Q: What are the two sequences?

A: The target is a bacterial TerB family tellurite resistance protein: MFLNKLSNNEKNAFLELAHYIARSDNDFSDKQKAIIQTYCLEMQINNIDFNQSSFEIKSVLENFKTENSQKIILLELMALVYSDNILHDKERDVLNQIIEIFNFNPALLNVYSEWTKSILAITAQGQALLEL

The starting binder is a nanobody, numbered sequentially along its chain: QVQLVETGGGLVQAGGSLRLSCAASGSTFLLAIMGWFRQAPGKEREFVATINLDTGGTYYADSVKGRFTISRDNGKNMVYLQMHSLKPEDTAIYYCAAIPRLLFLAGGVYQYWGQGTQVTVSS

Q: Where does it sit?

A: On a mostly helical surface, around target residues 30 to 47 and 119 to 131. All structures and outcomes here are computed predictions and may not reflect real binding.

Q: Suppose the binder has I to L at position 33 and G to P at position 108. Is it poorer?

A: Yes, predicted to be far poorer. Originally, CDR1's I33 rests against target L41, and CDR3's G108 grazes target A34, I35 and T38. The mutant has no reliable pose. Proline may constrain the loop, but either swap could be responsible.

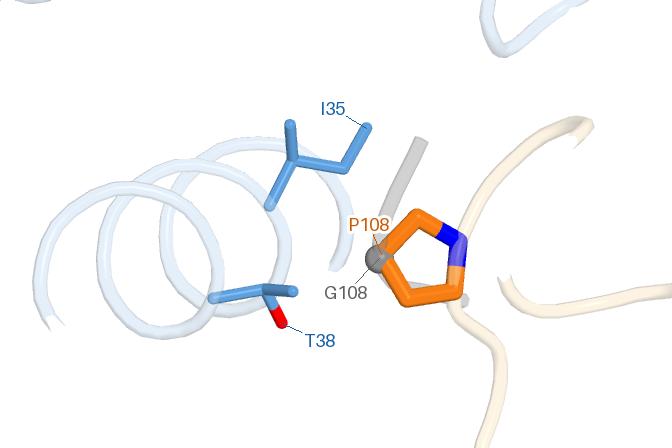
G to P at position 108 near target I35 and T38, with old side chains gray, new ones orange and target residues blue. The close-ups each come from a single predicted structure, whose polar contacts are dashed; a bond that most other predictions lack is treated as absent in the text.

Q: After L to Q at position 102 and Y to S at position 110, both in CDR3, how well does it bind?

A: Probably far less well, with no dependable pose. L102 lies against target T123 and G126, while Y110 brushes target A34. Small or polar replacements may cover these surfaces poorly.

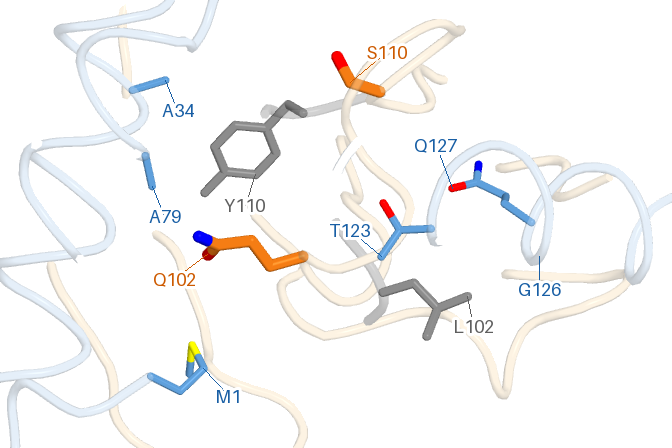
L to Q at position 102 and Y to S at position 110, overlaid on the earlier pose near target A34, T123 and G126.

Q: Do G to Y at position 108 and Q to T at position 111 strengthen the hold?

A: No, predicted binding stays roughly where it is, so neither is kept. Neither new side chain finds a lasting partner, though binder L102 gains target L130. Bulk alone at 108 seems insufficient.

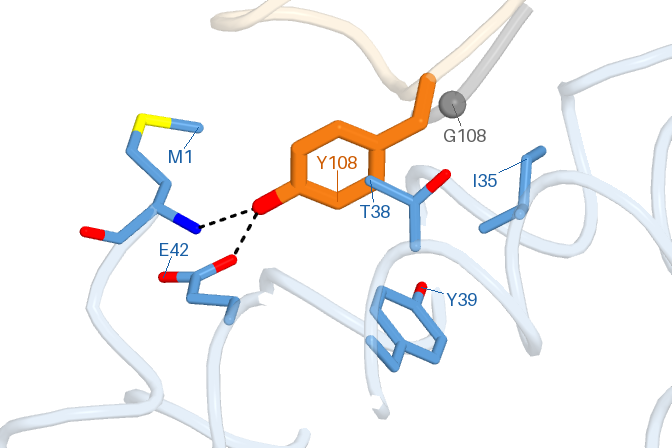
G to Y at position 108 near target I35, T38 and E42.

Q: Would you expect Y to R at position 59 and Y to N at position 112 to destabilise the complex?

A: Yes, likely severely, leaving the pose uncertain. CDR2's Y59 packs against target C40 and L41 and hydrogen-bonds to the N47 backbone. CDR3's Y112 hydrogen-bonds to target Q127 and E131. Losing both rings may loosen both sides of the site.

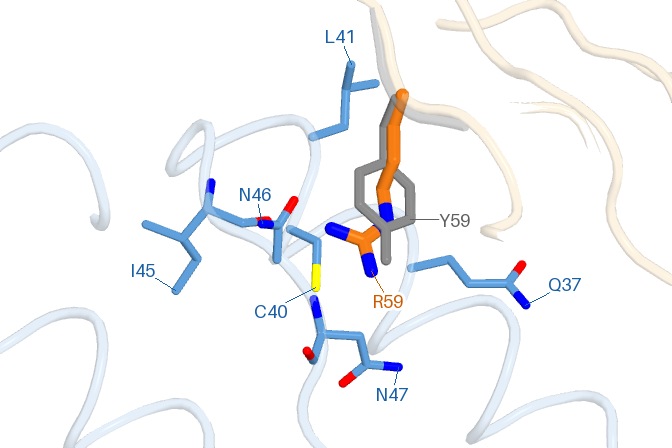
Y to R at position 59, overlaid on the earlier pose near target C40, L41 and N47.

Q: With Y to H at position 59 and G to H at position 108, does it hold on any differently?

A: Yes, it is predicted to hold far better, becoming the best design so far. H59 keeps target C40 and L41, trading the N47 bond for one to Q37. H108 nestles against target I35, T38 and Y39 and hydrogen-bonds to E42. Histidine can both pack and bond, which plausibly suits these partly polar patches. Binder E44 also gains a salt bridge to target K33.

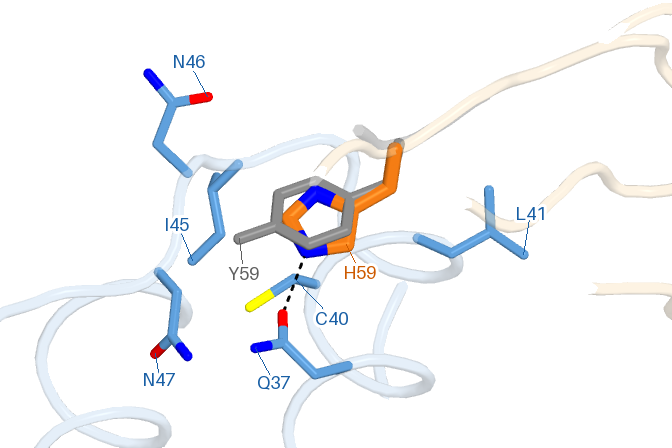
Y to H at position 59 near target Q37, C40 and L41.

Q: Is a mutant with H to Y at position 59, F to P at position 104 and H to G at position 108 better, worse or the same?

A: Far worse, by prediction. The reversions surrender the bonds to target Q37 and E42, and the K33 bridge disappears. In CDR3, F104 touches target T38, whereas proline meets M1 and T123. This supports the histidines' value, though proline may contribute to the loss.

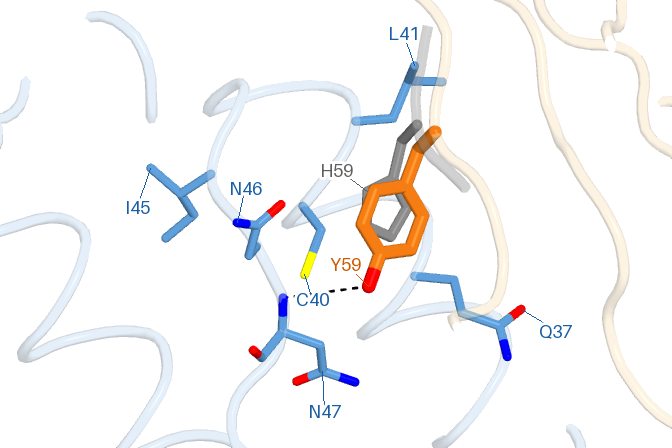
H to Y at position 59 near target Q37, C40 and N47.

Q: Suppose it has T to L at position 50, H to N at position 59 and P to H at position 100. Is it poorer?

A: Yes, predicted to be poorer, and the pose shifts. CDR2's residue 50 moves from target L41 to Q37 and T38. N59 keeps target L41 and bonds to the I45 backbone, but loses Q37 and C40. CDR3's H100 hydrogen-bonds to target Q127, where proline packs. The new bonds apparently cannot compensate for the altered fit.

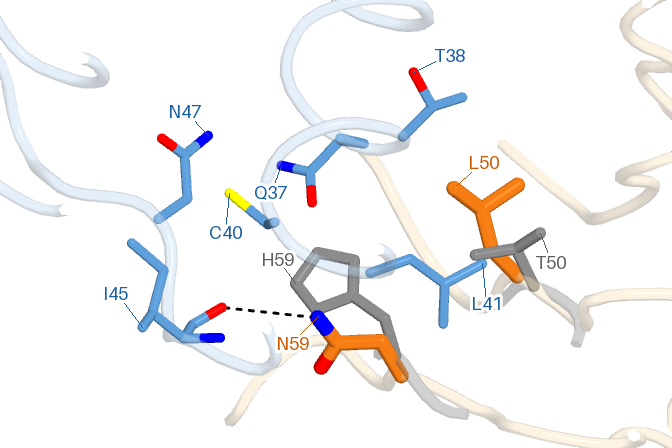
H to N at position 59 and T to L at position 50 near target Q37, T38 and L41.

Q: After G to N at position 57, F to Y at position 104 and A to V at position 106, how well does it bind?

A: Probably better, and all three carry forward. CDR2's N57 rests on target Q44, which glycine only skims. Y104 retains target T38. CDR3's V106 extends alanine's contact with target I119 to L120 and T123, plausibly filling a hydrophobic patch, though the credit cannot be divided.

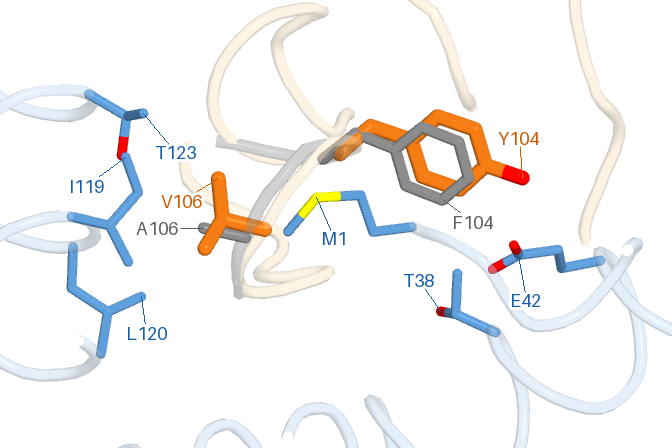
A to V at position 106 and F to Y at position 104 near target T38, I119 and L120.

Q: Do L to S at position 30 and Y to D at position 104 strengthen the hold?

A: No, predicted binding gets much weaker. CDR1's residue 30 trades packing on target L130 for hydrogen bonds to Q127. D104 loses target T38, and binder T58 loses its backbone bond to target Q44. Reduced nonpolar contact may be the cost.

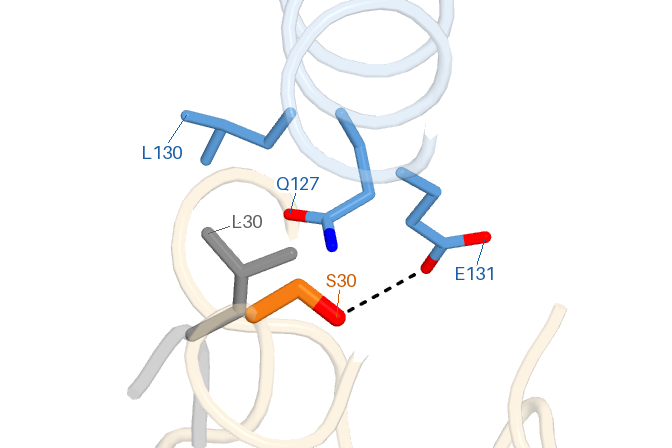
L to S at position 30 near target Q127 and L130.

Q: Would you expect N to D at position 52 and Y to Q at position 112 to destabilise the complex?

A: Yes, likely greatly, and no convincing pose emerges. CDR2's N52 lies just beside target L41, a greasy neighbour for a new charge. Glutamine may also fail to reproduce Y112's packing and bonding with target E131.

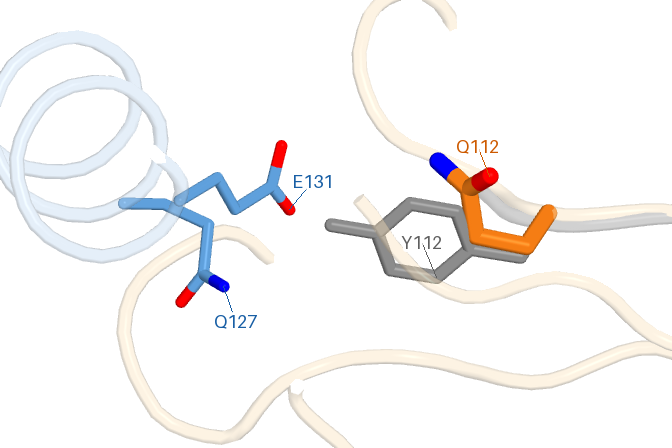
Y to Q at position 112, overlaid on the earlier pose near target Q127 and E131.

Q: With T to A at position 58, L to F at position 102 and L to G at position 103, does it hold on any differently?

A: Yes, it is predicted to lose some hold. CDR2's A58 keeps the bond to target Q44, which needs only its backbone. F102 adds target T123 and L130 to G126 and Q127, but G103 abandons T123. Glycine's flexibility may outweigh the extra coverage.

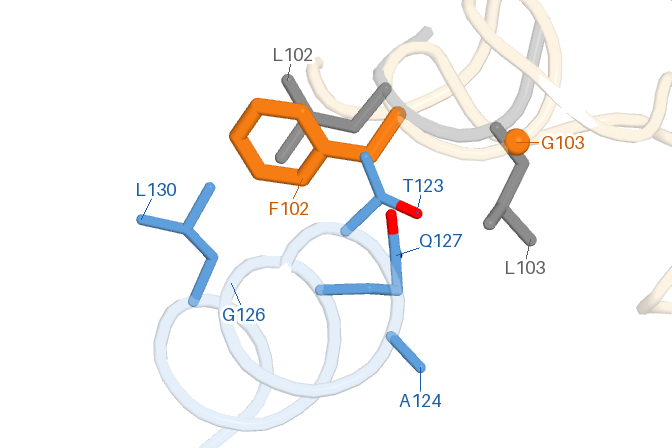
L to F at position 102 and L to G at position 103 near target T123, G126 and L130.

Q: Is a mutant with L to M at position 30 and H to R at position 108 better, worse or the same?

A: Predicted better, so both are kept. M30 preserves contact with target L130. R108 still lies along target I35, T38 and Y39, and now forms salt bridges with E42 and E76. Its long, positive side chain is the likelier cause, though it is not tested alone.

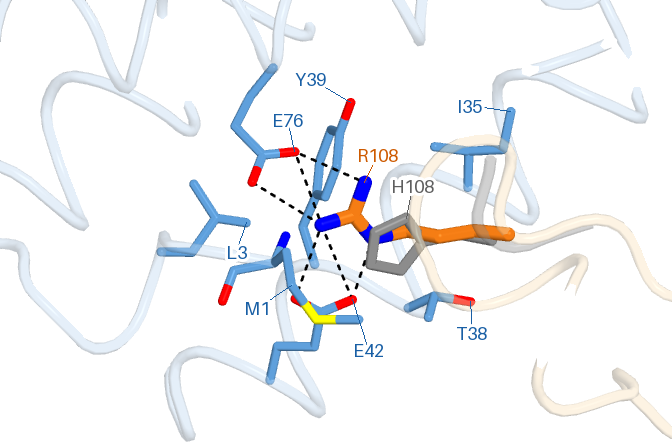
H to R at position 108 near target Y39, E42 and E76.

Q: Suppose it has V to K at position 106, R to D at position 108 and Y to N at position 112. Is it poorer?

A: Yes, predicted to be much poorer, with no trustworthy pose. In the earlier arrangement, lysine would face the target's hydrophobic I119 and L120, aspartate would approach its acidic E42 and E76, and asparagine might fall short of Q127 and E131.

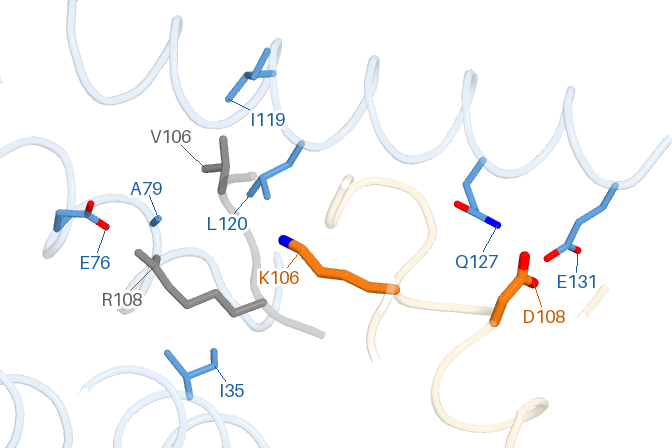
R to D at position 108 and V to K at position 106, overlaid on the earlier pose near target E76, I119 and L120.

Q: After R to A at position 108 and Y to D at position 112, how well does it bind?

A: Probably far less well. The pose moves, and neither new residue keeps a stable contact. Alanine cannot form arginine's salt bridges, and target E131 may repel aspartate.

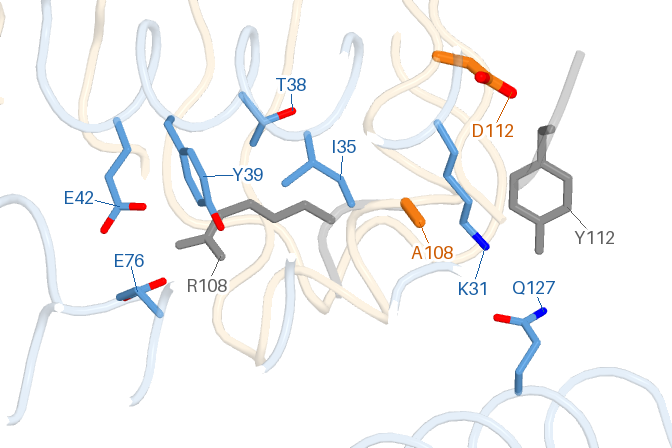
R to A at position 108 and Y to D at position 112 near target E42, E76 and Q127.

Q: Do R to V at position 108 and Y to N at position 112 strengthen the hold?

A: No, predicted binding is far weaker, and the pose is unresolved. Valine cannot pair with target E42 and E76, and the tyrosine facing Q127 and E131 is gone again.

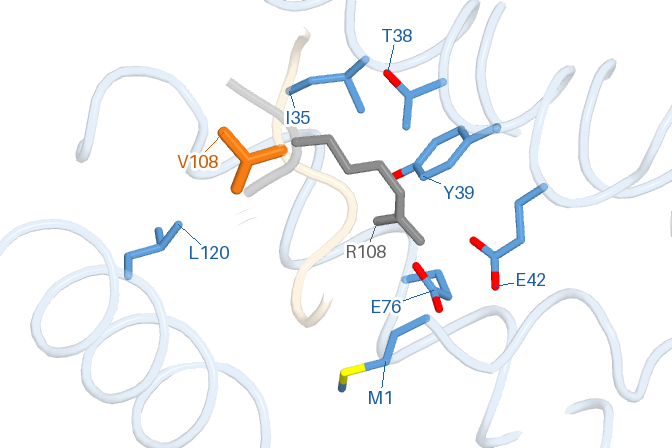
R to V at position 108 near target I35, E42 and E76.

Q: Which design is best overall?

A: The one with M30, N57, H59, Y104, V106 and R108, predicted to bind far better than the start, with a confidently modelled interface: QVQLVETGGGLVQAGGSLRLSCAASGSTFMLAIMGWFRQAPGKEREFVATINLDTGNTHYADSVKGRFTISRDNGKNMVYLQMHSLKPEDTAIYYCAAIPRLLYLVGRVYQYWGQGTQVTVSS

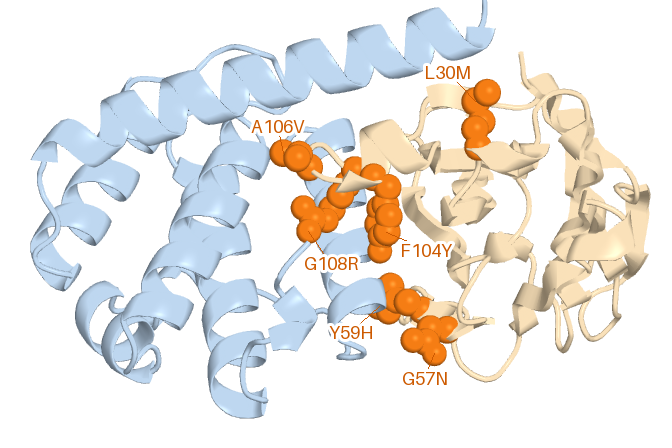
The final complex, target pale blue and binder pale orange, with changed side chains as orange spheres.

Q: What does this target want from a binder?

A: The predictions favor a long, positive side chain at binder position 108, reaching target E42 and E76, and histidine at 59, against target Q37, C40 and L41. They favor tyrosine at 112 for target Q127 and E131: every mutant replacing it fares far worse, though always alongside other swaps.

Around these, they favor hydrophobic side chains at binder positions 30, 102, 103 and 106, covering the target's helix from I119 to L130, and an aromatic ring at 104 against target T38. They disfavor acidic residues at 104, 108 or 112, lysine at 106, new prolines or glycines in CDR3, and trading nonpolar packing for hydrogen bonds alone.